Engineer: The target is 50S ribosomal protein L7ae from an Oscillospiraceae bacterium, possibly one domain of it, and the binder is a nanobody. Both chains are numbered sequentially from 1.

Target: MTCIRLWRSSSMQVNDREEKALRMLGLAAKAGRATVGVPLICAALQKGIAGKTPLLVLLAADASENTKKRITDRTAYYQVPLYRITANCARLALTVGKRDGAVAAVGVSEPDLARAMITLLK

Starting nanobody: EVQLVESGGGLVQPGGSLRLSCAASGFTISRYMMAWFRQAPGKEREGVSGIYRFSDTTYYADSVKGRFTISSDNAKNTVYLQMNSLRPEDTAVYYCARLSYYVELGIVYVTSPYWGKGTLVTVSS

Predicted starting complex, target first:
């Protein structure tokens, strides 16, 4: 694995960008364009259907090591960008409307929101 | 079959310019993060610049920012690196790559790189 350090921002700037990206995730979820949870994300990546497959994946900071490994390997295999964000599983769950749950990962399949989120999280 | 073919390397004096090309076949570059890496003798391969046309996002190492420009021509399925104000420390083999990656705390970590064969750039008086 080769590490590229092309760009670095302050931790405060990272948090601000993440908050904006999470608001966009909420919009994707309301529009039915969020794929919630690792099993559904992996299945969607495997099928690769245009308009339904995740164009990016967010991974919560406190996901288990097994979950981190699985989603990292699958997104690398299907060549979809992965963002390991600072928000935890509870925050992702709230963002996508699952108040009482915990969500380790969410995929976004709406192209305009995906592009905006990638630009924010770069 | 995926191929990446770099060209445009050569010998140039300090302060000079070169334009590297990376012709891709077997896939469409606009759907992937494409990047340039370099490896100087005795050093580890390091990331120089990256481009992700899906989001129109570009990345540069601090050491080349302001001097190098990455671009692409989707119709030709080709990525370019314009290198200006070259210095002896830019001497390296330059590699084109197709990347999978993740980002954590503003740092891009490469996963599953597909490498080209490289092109030599020598900056010397």

The structures and binding effects discussed here all come from computation; none is a laboratory measurement. The first mutant carries L99D, in the binder's CDR3 loop. How does it compare with the starting design?

Analyst: Predicted affinity decreases, so the starting design remains the incumbent. Leu99 has only a slight contact with the target's Gln79. Asp99 gains a backbone hydrogen bond to Gln79, and the binder's Glu104 forms a salt bridge with target Lys68. Against that, Ser100 loses its hydrogen bond to Gln79 and Tyr102 loses contact with Thr72. A likely reason is that a charged side chain suits this spot less well than a greasy one.

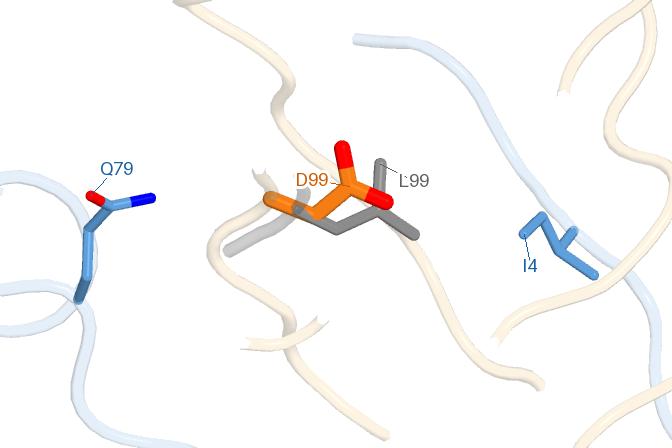
L99D in close-up, with the old side chain in gray, the new one in orange, and target residues Ile4 and Gln79 in blue. Each close-up shows one of several predicted models, with close polar atoms joined by dashes; the text follows the consensus of the predictions, so the two can differ.

Engineer: Next is E104W, also in CDR3. What does that swap do to the incumbent?

Analyst: It is predicted to impair binding, and the swap is dropped. Glu104 lies against the target's Arg84, a pairing of opposite charges. Trp104 still touches Arg84 and reaches Thr86 as well, so contact is not what is missing. The loss of the negative charge beside a positive residue probably matters more than the added surface.

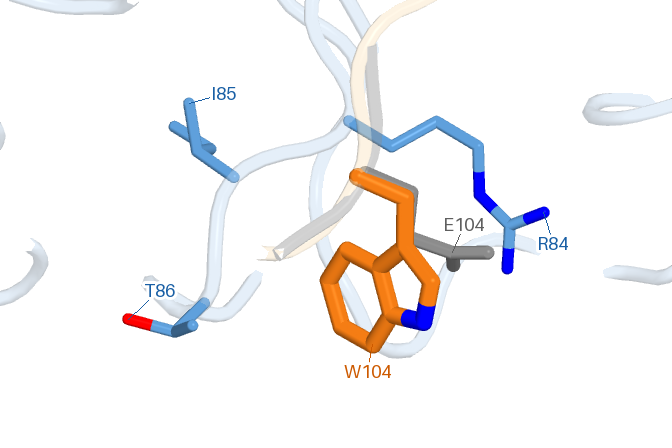
E104W in close-up, with target residues Arg84, Ile85 and Thr86.

Engineer: Back to position 99, this time with L99F. The side chain stays hydrophobic but becomes a bulkier aromatic. Does the mutant gain or lose?

Analyst: It loses: the swap is expected to reduce affinity, and Leu99 stays. Phe99 has the same faint contact with target Gln79 that Leu99 has, and no other contact changes. The contacts therefore don't explain the result. It does show that being hydrophobic is not enough at this position.

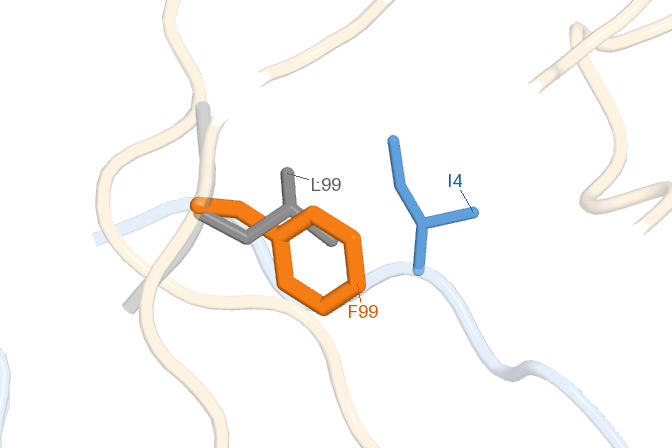
L99F in close-up, with target residue Ile4.

Engineer: Now Y32W, in CDR1. One large aromatic replaces another. What is the outcome?

Analyst: Predicted affinity is about unchanged, so the incumbent keeps Tyr32. Tyr32 rests against the target's Gln79. Trp32 keeps that contact and adds a hydrogen bond to the same residue. Meanwhile, binder Ser100 loses its packing against Gln79, and Tyr101 loses hydrogen bonds to Leu82 and Tyr83. The gain and the losses may roughly cancel.

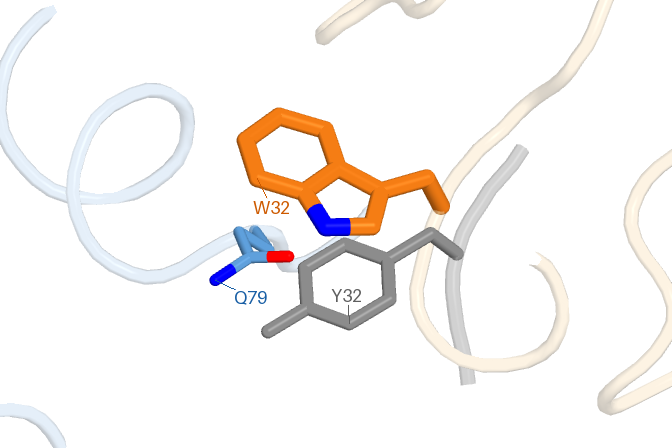
Y32W in close-up, with target residue Gln79.

Engineer: Position 99 again, with L99Q: polar, uncharged and close to leucine in size. How does it fare?

Analyst: The predicted effect is negative, and Leu99 is kept once more. Gln99 makes only light contact with the target's Trp7 and Gln79, while neighboring Ser100 loses its hydrogen bond to Gln79. The polar side chain probably gives up some of leucine's hydrophobic character without winning a firm contact in return.

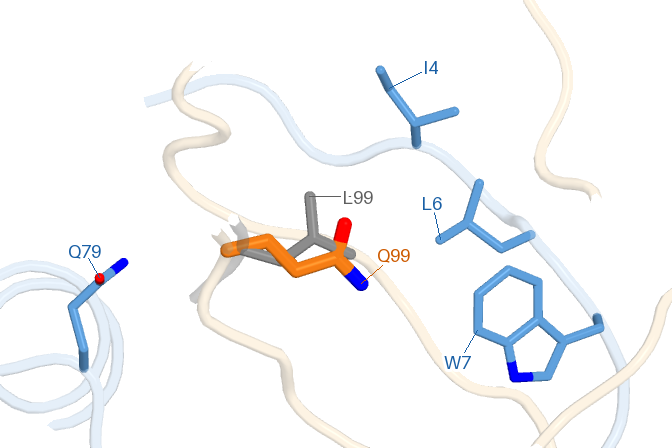
L99Q in close-up, with target residues Ile4, Leu6, Trp7 and Gln79.

Engineer: The next mutant has V110A, toward the end of CDR3. It trims a small hydrophobic side chain to a smaller one. What happens?

Analyst: This swap is predicted to improve binding, and it is carried forward. Val110 touches the target's Thr2. Ala110 instead pairs backbone to backbone with Ile4 and rests against Leu6. The smaller side chain may let the loop settle more closely along the target strand that holds both residues.

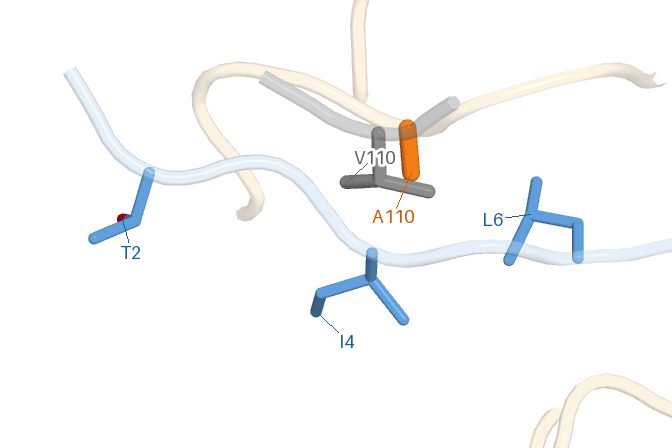
V110A in close-up, with target residues Thr2, Ile4 and Leu6.

Engineer: With Ala110 in the incumbent, position 32 comes up again as Y32T. A large aromatic gives way to a small polar residue. Better or worse?

Analyst: Better: predicted affinity increases, and Thr32 joins Ala110 in the incumbent. Tyr32 lies against target Gln79, whereas Thr32 hardly meets it. Elsewhere, the binder's Val108 gains contact with Leu6. Since the direct contact shrinks, it cannot account for the gain. What can be said is that a large aromatic does not seem to be needed here.

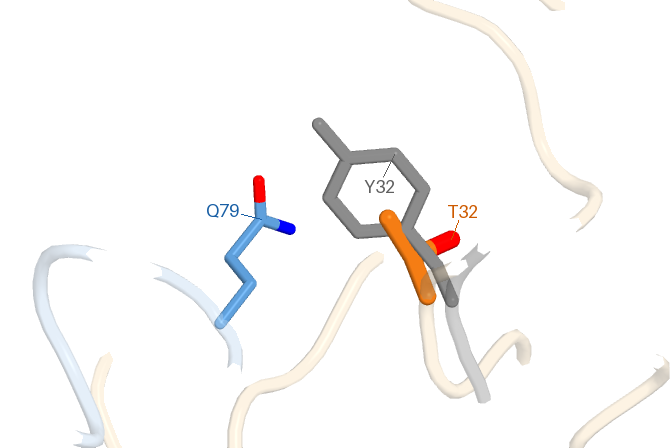
Y32T in close-up, with target residue Gln79.

Engineer: Then V103T in CDR3, which keeps the side chain's size and adds a hydroxyl. What is the prediction?

Analyst: The mutant is expected to bind less well, so the incumbent keeps Val103. Valine's backbone pairs with the target's Leu82 and Arg84, and its side chain lies against Tyr83. Thr103 retains all of this, and binder Tyr101 even gains contact with Tyr83. The listed contacts give no cause; the added polarity beside a tyrosine ring is one possibility.

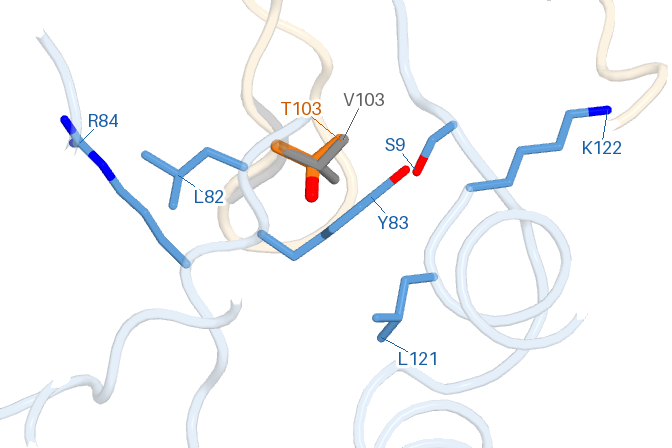
V103T in close-up, with target residues Ser9, Leu82, Tyr83, Arg84, Leu121 and Lys122.

Engineer: Y59S is in CDR2, and it removes an aromatic ring. Does the interface tolerate that?

Analyst: Not well: the swap is predicted to impair binding, and Tyr59 stays. In the incumbent, Tyr59 covers the target's Trp7, Ser9 and Lys122. Ser59 touches only Trp7. Three new contacts appear nearby: Met33 with Trp7, Thr57 with Thr119, and Ser100 with Gln79. They don't seem to make up for the lost aromatic surface.

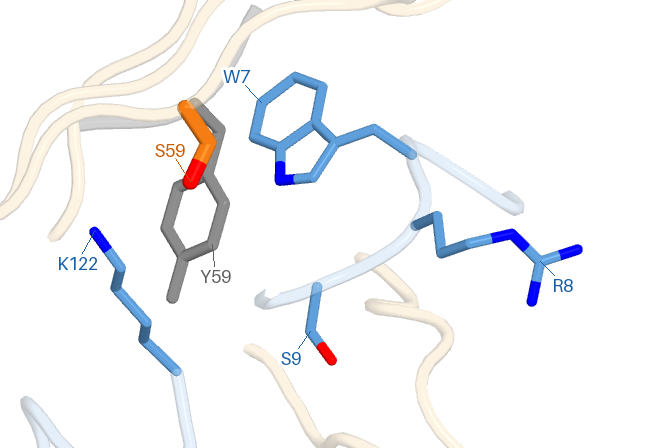
Y59S in close-up, with target residues Trp7, Arg8, Ser9 and Lys122.

Engineer: The next mutant makes four swaps together: S55A and T57V in CDR2, and I107R and P113A in CDR3. How does the set do against the incumbent?

Analyst: The predicted effect is positive, and all four swaps are carried forward. Ser55 touches target Ile118; Ala55 touches Ile118 and Arg115. Residue 57 keeps its contact with Lys122. Ile107 lies against Arg5, while Arg107 reaches Arg5 and Arg8 and hydrogen-bonds through its side chain to the backbone of Leu6. That puts like charges close together, normally a drawback. Pro113 only grazes Ile4, and Ala113 has no steady contact.

There are losses too: Tyr101 gives up hydrogen bonds to Leu82 and Tyr83, and Val108 its contact with Ser9. Because the swaps arrive together, the gain can't be assigned to any one of them.

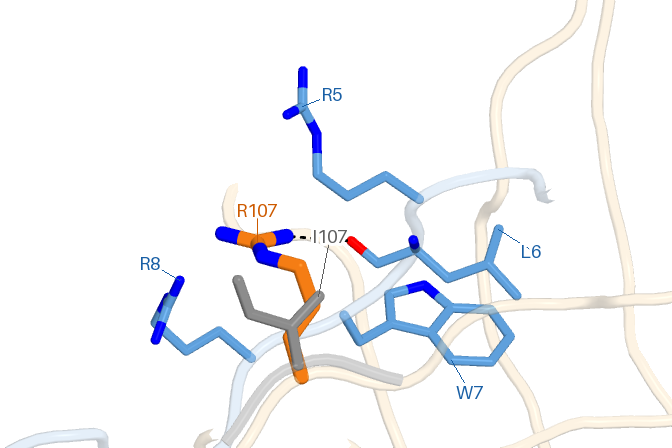
I107R in close-up, with target residues Arg5, Leu6, Trp7 and Arg8.

Engineer: Arg107 now sits near two target arginines. R107Q removes its charge but keeps a polar side chain. Does that change the prediction?

Analyst: Hardly: predicted affinity stays about level, and the incumbent keeps Arg107. Gln107 touches Arg5 but not Arg8, and its side chain hydrogen-bonds to the backbone of Trp7 instead of Leu6. Binder Tyr109 gains contact with Cys3, while Val108 loses Leu6. Relief from like charge may be offset by the smaller reach. This compares arginine with glutamine only, so it doesn't show what I107R contributed.

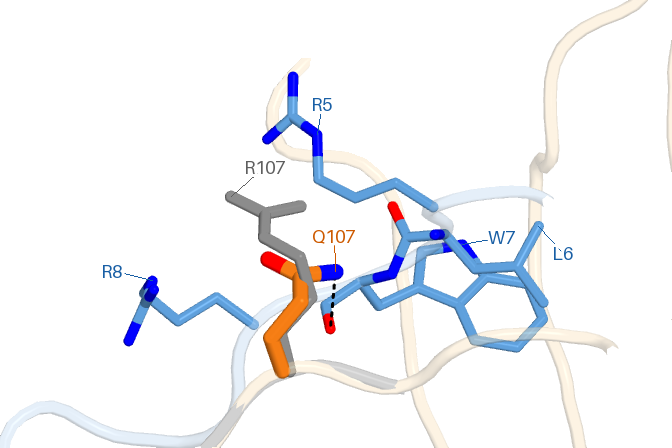
R107Q in close-up, with target residues Arg5, Leu6, Trp7 and Arg8.

Engineer: A35D is in CDR1, replacing a very small side chain with a charged one. What follows?

Analyst: Predicted affinity decreases by a large margin, and Ala35 is retained. Ala35 rests against the target's Trp7, a contact that nearly vanishes with Asp35. Phe54 also loses its contacts with Pro111 and Arg115, including a backbone hydrogen bond to Arg115. New contacts from Arg31 to Gly48, and from Met33 to Gln79 and Pro81, don't rescue the mutant. Most likely, a larger, charged group is a poor fit beside the tryptophan.

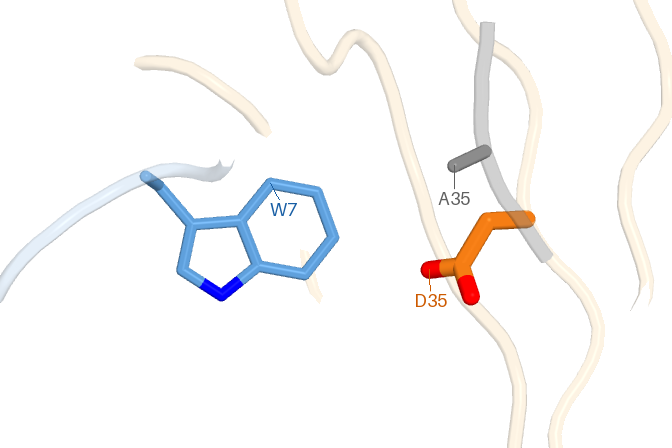
A35D in close-up, with target residue Trp7.

Engineer: Now S112Y, near the end of CDR3. Serine there has no steady contact with the target. Could tyrosine supply one?

Analyst: The prediction says no: this swap is expected to reduce affinity greatly, and Ser112 stays. The model does not place this mutant reliably on the target, so its contacts can't be read. Tyrosine's much greater bulk may be the trouble, but that is only an inference.

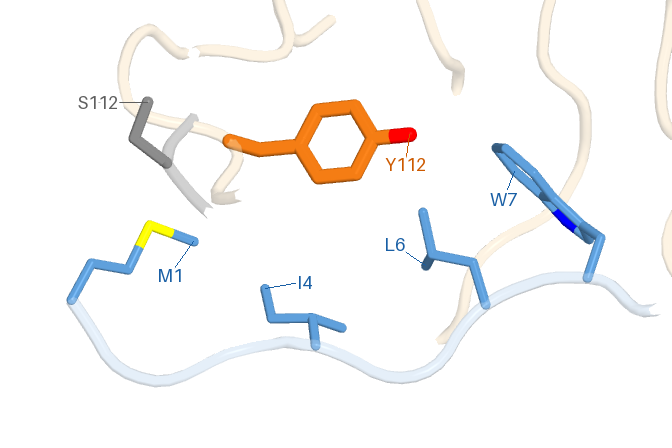
S112Y in close-up, laid onto the earlier design's pose, with target residues Met1, Ile4, Leu6 and Trp7.

Engineer: The same position, then, with S112D: a smaller side chain than tyrosine, but charged. Where does it land?

Analyst: Level with the incumbent, with no clear predicted change, so Ser112 remains. Asp112 has no steady target contact either. Arg31 gains contact with the target's Leu55, and Arg98 with Gln79, without a visible benefit. A modest side chain seems tolerable here, even a charged one, which fits the idea that bulk is the problem with tyrosine.

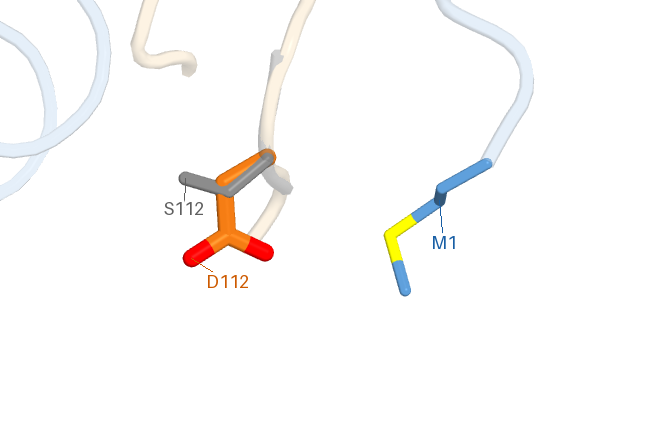
S112D in close-up, with target residue Met1.

Engineer: And L105E, in CDR3? It trades a hydrophobic side chain for an acidic one.

Analyst: Predicted binding is essentially unchanged, and the incumbent keeps Leu105. In both versions, residue 105 uses its backbone to hydrogen-bond to the target's Arg8. Because the backbone makes that contact, the side chain probably has little influence.

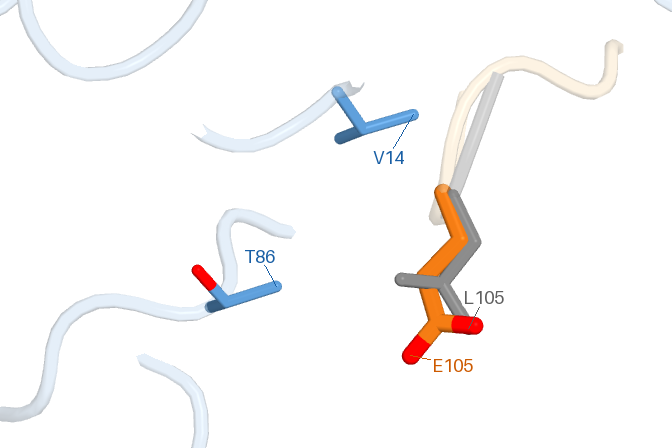
L105E in close-up, with target residues Val14 and Thr86.

Engineer: Which design stands as the overall best, and what does it carry?

Analyst: It is the mutant with the four joint swaps, built on the two single swaps before it. Relative to the start it has Y32T, S55A, T57V, I107R, V110A and P113A. Its predicted affinity is far better than the starting design's, and its interface is modelled with confidence. Whether it really binds is unknown.

Best design: EVQLVESGGGLVQPGGSLRLSCAASGFTISRTMMAWFRQAPGKEREGVSGIYRFADVTYYADSVKGRFTISSDNAKNTVYLQMNSLRPEDTAVYYCARLSYYVELGRVYATSAYWGKGTLVTVSS

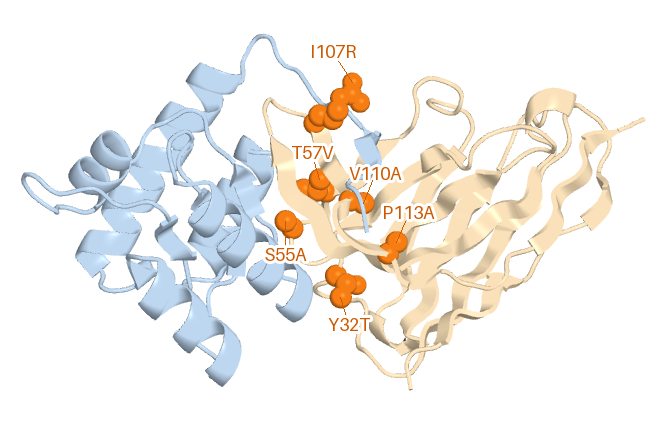
The whole final complex, with the target in pale blue, the binder in pale orange, and the side chains that differ from the start as orange spheres.

Engineer: What, then, does this target want from a binder?

Analyst: The predictions favor a CDR3 that runs along two target strands. Val103 pairs with Leu82 and Arg84, Val108 with Leu6 and Trp7, and Ala110 with Ile4. Valine is preferred to threonine at 103, and alanine to valine at 110. CDR2 covers the neighboring surface: Phe54 sits against Pro111, Ala114, Arg115 and Ile118, though no swap tests it, and Tyr59 should keep its aromatic ring over Trp7.

Charge depends on position. Glu104 suits Arg84 better than tryptophan does, but Asp35 is strongly disfavored beside Trp7, where small Ala35 fits. Leucine at 99 outranks aspartate, phenylalanine and glutamine, for reasons the contacts leave partly open.

Other positions are more forgiving. Position 32 needs no large aromatic, 105 accepts leucine or glutamate, and 107 accepts arginine or glutamine. At 112, serine and aspartate are predicted to do equally well, while tyrosine is best avoided. Ala55, Val57, Arg107 and Ala113 are favored as a set; their separate contributions remain unknown.